The target is a KGK family protein from Anabaena. Its binding site runs along an exposed β-strand and takes in neighbouring strands and loops.

Target sequence: MNNKYIPLNCGDDILSLGKDIFKISRFKELVIREIRENLMLQTCNSEQQSQGSIIQLFKTVQVGEEVIDISNIQFQFFKDCQLLIRGNKNWQTGKLKVQISISPLGKQADEVYIEFYSDELDEPLTLENLPQISKNMTYSKSYY

Starting design, a 64-residue minibinder: SNYIVFIYDKDGDPIYVFADAEEKEPIEEALSQVEEKIKEAKSEESRKDLIDEAEKLKTKLAEQ

Modelled complex:
């Protein structure tokens, strides 16, 4: 089976996602920061007493009398996007695959990996195929 | 709306899988990944869960 998703390892590539524009390096930073902030939220019981952070609750899972240690949670999501590779003038339309790996036991670093699937792998984008909002990337929200 | 979750135990065995995908391409990608994990599963319980999820994804793909 051919995997047509390609890794986005160049942090200076530009990602258009909905109304927002990001450098790939900045997008990775924002994603992991949001996940960490949410996982560190304190939980409380019905008496408003803290029960620890969300990530601490996922170190183990008890099923009946068994306790299972969780080493890694891998979450992936897919988004329609446009990509401008550094040095190119043509945007590519496709799907962004974001993979997030979380280590509740702390034995590995938490990581974000990003891949891209081009809708037009056999045909390059032309200026006639570009969305209008991508012609001027100097306005609205940019993240760097 | 298109996501996959894998959870692994301390031995690296995939003990939980869940996919919630609604578009053809994400469903195909999720199925491909689950089928790869079936080959790597270290326990019968993990393998059974992965096979069940693969069957759900195949059904969903046929509905596309």
């Amino acid at each position: 089976m051919n995997n047509k998703y390609i890794p986005l390892n160049c942090g200076d590539d530009i990602l258009s996602l909905g109304k927002d524009i990001f450098k790939i390096s900045r997008f990775k930073e924002l994603v992991i920061r949001e996940i960490r902030e949410n996982l560190m939220l304190q939980t409380c019981n019905s008496e408003q007493q803290s029960q620890g952070s969300i990530i601490q609750l996922f170190k183990t899972v008890q099923v009946g009398e068994e306790v299972i240690d969780i080493s890694n949670i891998q979450f992936q999501f897919f988004k329609d996007c446009q990509l401008l590779i550094r040095g190119n003038k043509n945007w590519q339309t496709g799907k962004l695959k974001v993979q997030i790996s979380i280590s509740p036991l702390g034995k590995q670093a938490d990581e974000v990996y990003i891949e891209f699937y081009s809708d037009e792998l056999d045909e390059p984008l032309t200026l006639e195929n570009l969305p209008q909002i991508s012609k001027n990337m100097t306005y609205s929200k940019s993240y760097y | 709306s298109n996501y996959i979750v894998f959870i692994y135990d301390k031995d690296g065995d995939p003990i939980y899988v869940f996919a919630d995908a609604e578009e053809k391409e994400p469903i195909e990608e999720a199925l491909s990944q689950v089928e790869e994990k079936i080959k790597e599963a270290k326990s019968e319980e993990s393998r059974k869960d992965l096979i069940d999820e693969a069957e759900k994804l195949k059904t969903k793909l046929a509905e596309q």

All structures and outcomes here are computed, not measured. At the start, the binder's first strand and following loop form backbone hydrogen bonds along the target from Asp69 to Phe78, while its first helix lies against target Tyr5, Phe78 and Tyr117. Each mutant is made from, and compared with, the baseline: the best design so far.

## Mutant 1

Problem: Binder Phe6 pairs with the backbone of target Gln74 and rests against that residue, while Asp9 hydrogen-bonds to target Ser71. What does F6I/D9E do?

Solution: It is predicted to be very harmful, and no reliable complex emerges. Losing the ring or lengthening the acid may disturb the paired strand, but their effects cannot be separated.

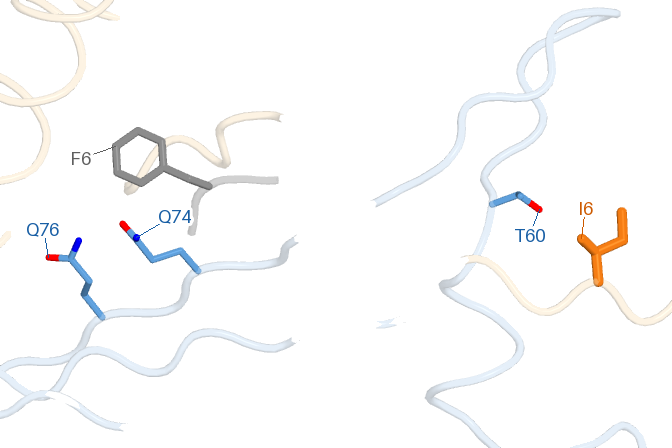
F6I overlaid on the baseline pose near target Gln74 and Gln76, with the old side chain gray, the new one orange and target residues blue. These views use one predicted model apiece and draw its polar contacts as dashes; the text counts only contacts that most of the models share.

## Mutant 2

Problem: Binder Lys10, in a loop, touches target Asp69 and bonds to its backbone. How does K10N fare?

Solution: The change is predicted to be harmless, and the baseline stays. Asn10 keeps the backbone bond and trades packing for another hydrogen bond to Asp69, apparently an even exchange.

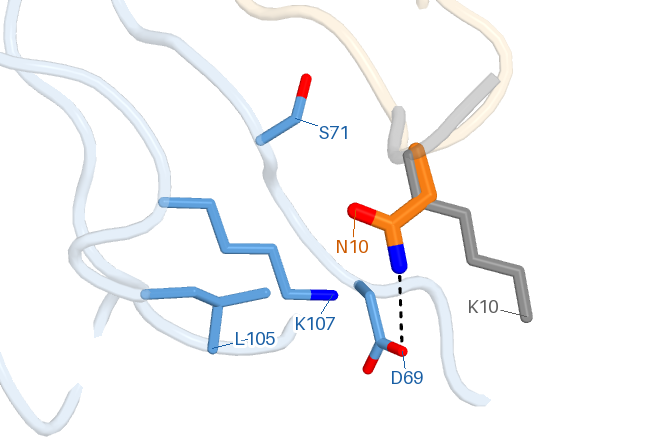
K10N beside target Asp69 and Ser71.

## Mutant 3

Problem: Tyr16, on the binder's second strand, has no stable target contact. Does Y16M matter?

Solution: Predicted binding is about the same, and the change is not kept. Met16 also makes no lasting contact, and the loss of a hydrogen bond between binder Tyr8 and target Ser71 seems tolerable.

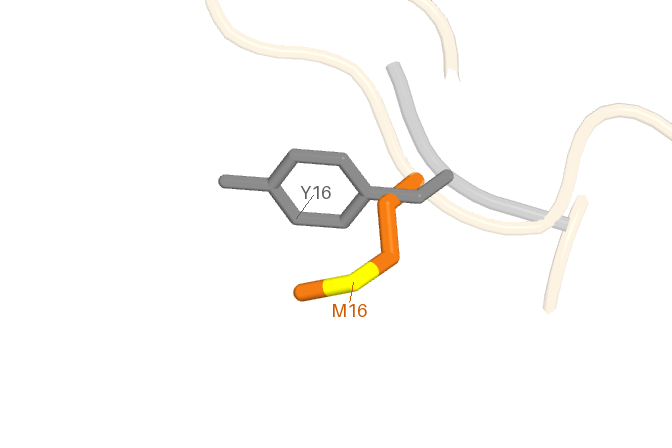
Y16M, with no target residue near enough to draw.

## Mutant 4

Problem: Binder Lys10 meets target Asp69, while loop residue Asp13 and second-helix Ser46 have no regular target partner. What follows from K10N/D13N/S46V?

Solution: This mutant is less likely to bind, by the model. Asn10 hydrogen-bonds to Asp69 but loses the backbone pairing, and binder Phe6 stops resting against target Gln74. Since K10N alone is neutral, the other changes or the combination are probably responsible.

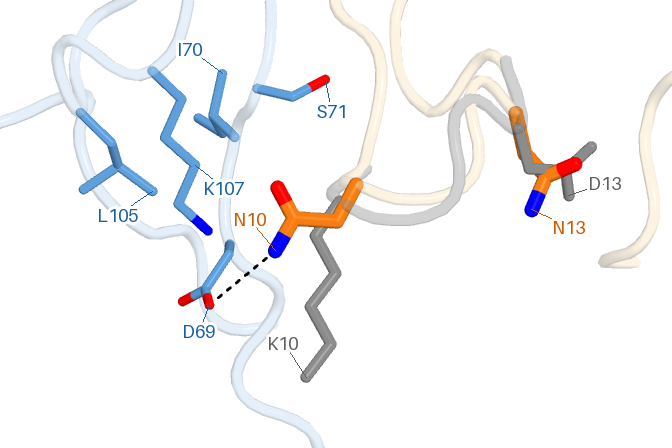
K10N/D13N near target Asp69, Ile70 and Ser71.

## Mutant 5

Problem: Binder Ile4 pairs with target Gln76 and touches Phe78, while Phe6 pairs with target Gln74. What happens with I4V/F6G?

Solution: Binding is predicted to weaken sharply, and the model cannot place the binder reliably. Both changes remove packing surface, and flexible glycine may also loosen the strand.

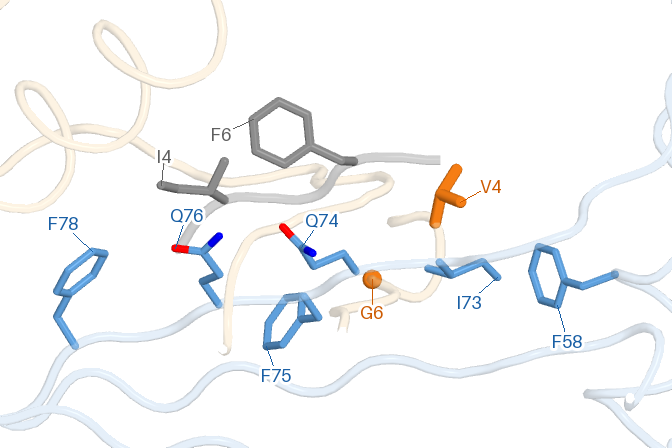
I4V/F6G overlaid on the baseline pose near target Gln74, Gln76 and Phe78.

## Mutant 6

Problem: Binder Lys10 contacts target Asp69, second-strand Ile15 grazes target Ile68, and first-helix Glu28 has no settled contact. What about K10N/I15V/E28R?

Solution: The set is predicted to be helpful and becomes the baseline. Asn10 bonds to Asp69 as in mutant 2, Val15 brushes target Ile70, and Arg28 just reaches target Tyr5. K10N alone is neutral, which suggests the others contribute, though such faint contacts explain little.

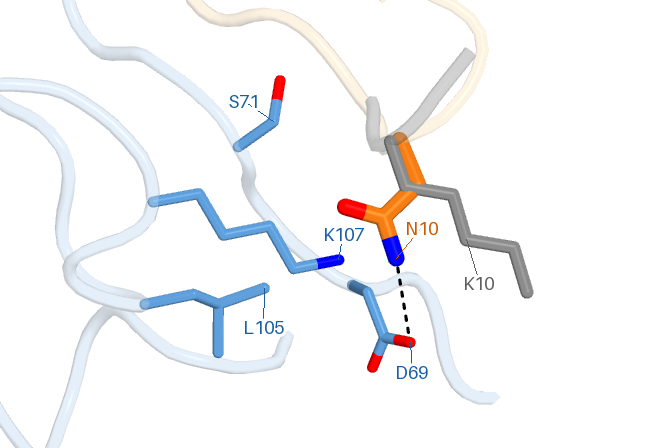
K10N with target Asp69, Ser71, Leu105 and Lys107.

## Mutant 7

Problem: Binder loop residue Glu23 forms a salt bridge with target Lys95 but sits near the negative Asp80. How does E23D compare?

Solution: It is predicted to weaken binding. Asp23 holds no target contact, and binder Pro26 also leaves Lys95. The shorter acid probably cannot span the gap, which appears costly in this baseline.

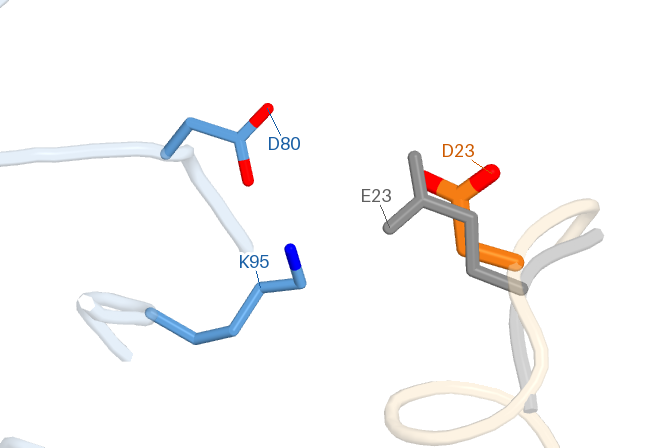
E23D with target Asp80 and Lys95.

## Mutant 8

Problem: Binder Asn2, Asp9 and Asn10, at the ends of the paired segment, hydrogen-bond to target Phe78, Ser71 and Asp69 respectively. What does N2S/D9E/N10V do?

Solution: By the model, it is far less likely to bind, with no dependable arrangement on the target. Altering both ends may fray the pairing. D9E also appears in mutant 1 but is never tested alone.

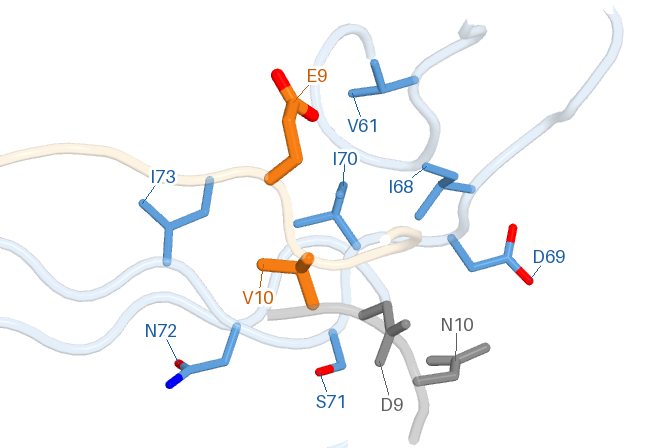
D9E/N10V overlaid on the baseline pose near target Asp69, Ile70 and Ser71.

## Mutant 9

Problem: Binder Val5 lies against target Phe75, Tyr8 pairs with target Ser71 and Asn72, and first-helix Ser32 has no consistent partner. How does V5L/Y8N/S32Q fare?

Solution: The combination is predicted to be very harmful, leaving the binder's placement uncertain. Leucine may crowd Phe75, and asparagine lacks the ring that Tyr8 offers Asn72, but no single cause is isolated.

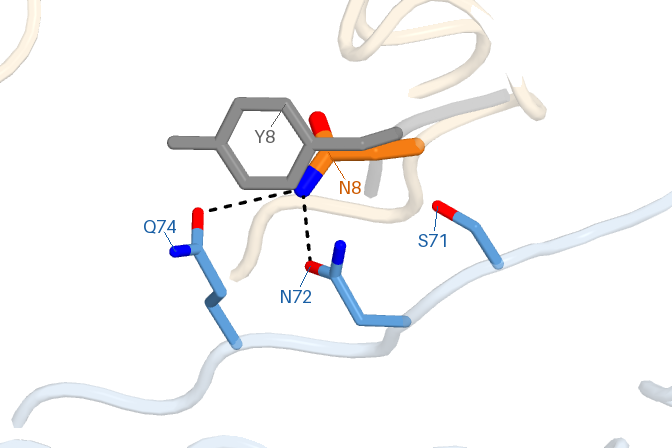
Y8N beside target Ser71, Asn72 and Gln74.

## Mutant 10

Problem: Binder Tyr3 rests on target Phe77, while first-helix Glu36 makes no stable contact. What is the effect of Y3R/E36Q?

Solution: Predicted binding weakens greatly, and no trustworthy complex forms. The likelier cause is replacing an aromatic partner for Phe77 with a flexible, charged chain, although E36Q may contribute.

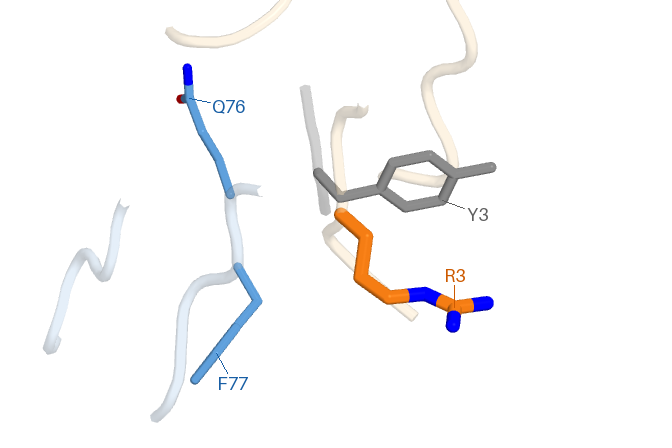
Y3R beside target Gln76 and Phe77.

## Mutant 11

Problem: In this baseline, binder Ile4 pairs with and leans against target Gln76. What does I4F do?

Solution: This change alone is predicted to be very harmful. The model finds no convincing fit, perhaps because the ring is too bulky for a place that suits a compact, β-branched side chain.

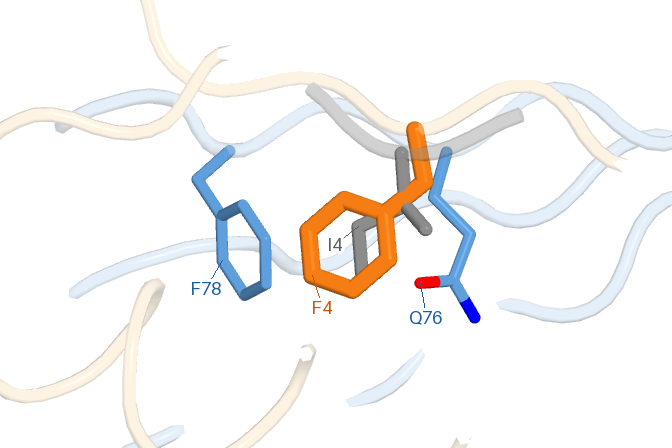
I4F near target Gln76 and Phe78.

## Mutant 12

Problem: Binder Ala21 sits in a loop with no lasting target contact. What comes of A21L?

Solution: It is predicted to strengthen binding and joins the baseline. Leu21 reaches target Phe78, probably burying more of that hydrophobic ring than alanine can.

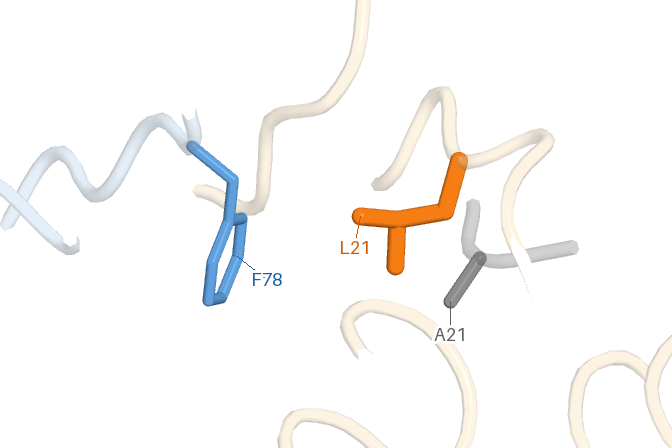
A21L beside target Phe78.

## Mutant 13

Problem: Binder Phe6 pairs with target Gln74, and Glu23 bridges to target Lys95. Binder Glu25 hydrogen-bonds to target Tyr5 and touches Tyr117. How does F6Y/E23V/E25I compare?

Solution: The model makes it much less likely to bind and gives no clear placement. Valine and isoleucine cannot reproduce the glutamates' polar bonds, but the added hydroxyl at position 6 could also matter.

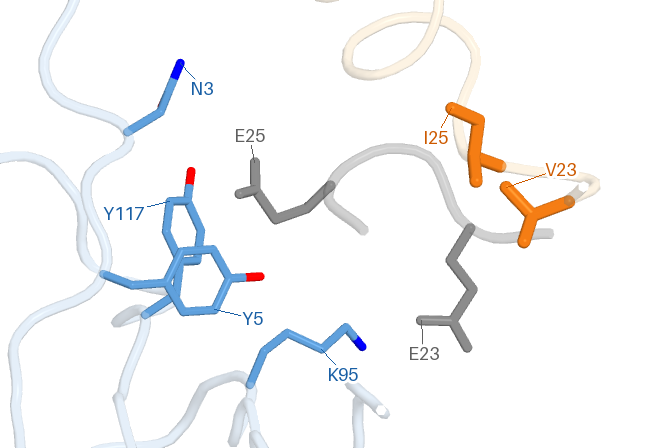
E23V/E25I overlaid on the baseline pose near target Tyr5, Lys95 and Tyr117.

## Mutant 14

Problem: Binder Tyr3 meets target Phe77, Phe6 pairs with target Gln74, and Ile7 nestles against target Ile70 and Ile73. What happens with Y3W/F6Q/I7F?

Solution: A large weakening of binding is predicted, with no credible complex. Larger rings at positions 3 and 7 may push the strands apart, and losing Phe6 may add to the cost.

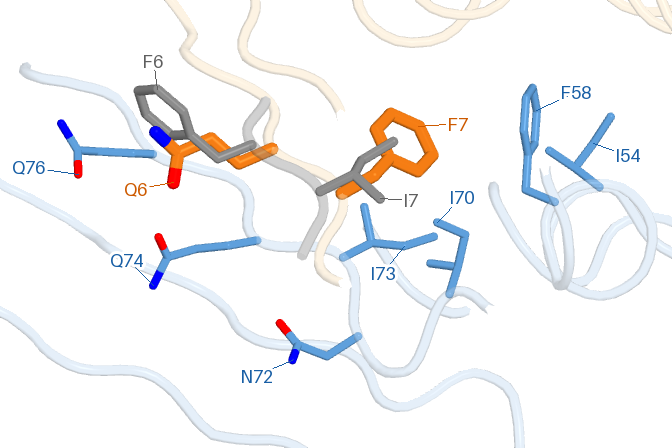
F6Q/I7F near target Ile70, Ile73 and Gln74.

## Mutant 15

Problem: Binder Tyr16 still lacks a regular partner, and Glu23 still bridges to target Lys95 near Asp80. What does Y16M/E23D do?

Solution: The pair is predicted to be helpful, and both changes enter the baseline. Met16 now touches target Val61, Asp23 loses both the salt bridge and the nearby like charge, and binder Glu25 approaches the negative target Asp122. New hydrophobic packing may outweigh the lost bridge. Singly, on earlier baselines, these changes are neutral and harmful respectively, so context seems to matter.

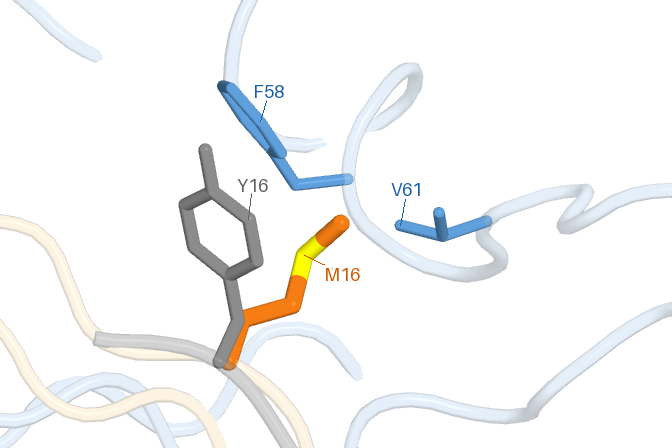
Y16M near target Phe58 and Val61.

## Mutant 16

Problem: Binder Arg28 now lightly brushes target Tyr117. What follows from R28E, which restores the starting residue?

Solution: The reversal is predicted to be harmful, so Arg28 stays. Glu28 has no stable contact, and binder Glu25 loses its hydrogen bond and packing with target Tyr5 while moving away from Asp122. Arginine, one helical turn away, may hold Glu25 in position where another acid would repel it.

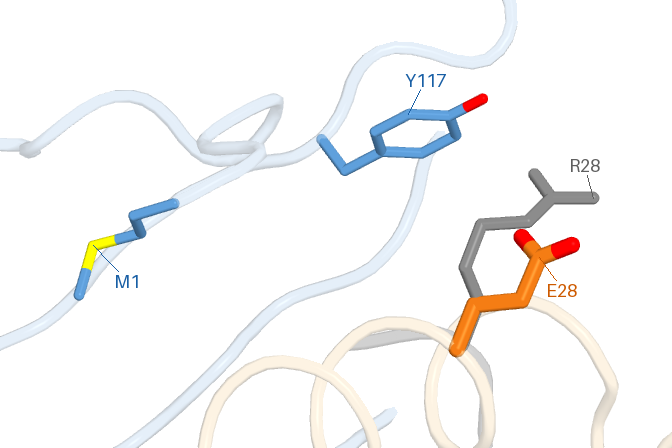
R28E near target Met1 and Tyr117.

## The resulting design

The best design is mutant 15, which carries K10N/I15V/Y16M/A21L/E23D/E28R. By the model, it is far more likely to bind than the start, and its interface is confidently predicted.

Final sequence: SNYIVFIYDNDGDPVMVFADLEDKEPIREALSQVEEKIKEAKSEESRKDLIDEAEKLKTKLAEQ

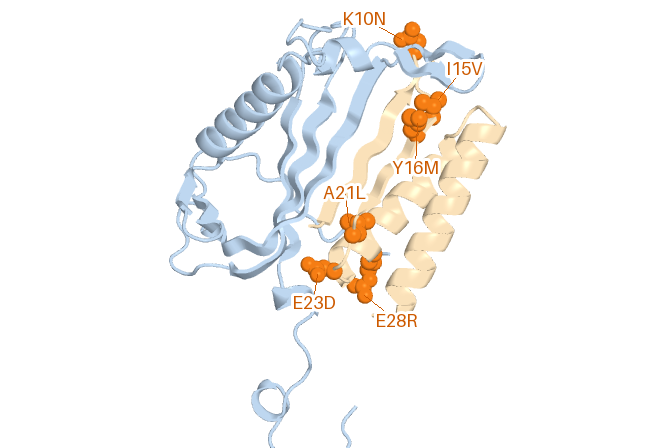
The final complex, with the target pale blue, the binder pale orange and side chains that differ from the start as orange spheres.

## What this target wants

The predictions favor a binder whose residues 2 to 10 pair with the target's exposed strand. Aromatic Tyr3 meets target Phe77, compact Val5 meets Phe75, and Ile7 meets Ile70 and Ile73. Between them, binder Ile4, Phe6 and Tyr8 supply backbone bonds, with polar Asn2, Asp9 and Asn10 securing the ends. Every mutant that alters the first strand fares far worse, although only I4F isolates one position.

Around that strand, the model favors hydrophobic reach from binder Leu21 to target Phe78 and, less certainly, from Met16 to target Val61. On the binder's first helix, Pro26 covers target Phe78, while Glu25, Glu29 and Gln33 make polar bonds to target Tyr5, Lys97 and Gln76 respectively, with Arg28 apparently supporting Glu25.

The predictions argue against a bulky ring at binder position 4, an acid at 28, and reworking several strand residues at once. Giving up the salt bridge at position 23 is favored only in the design that also has Met16 and Leu21.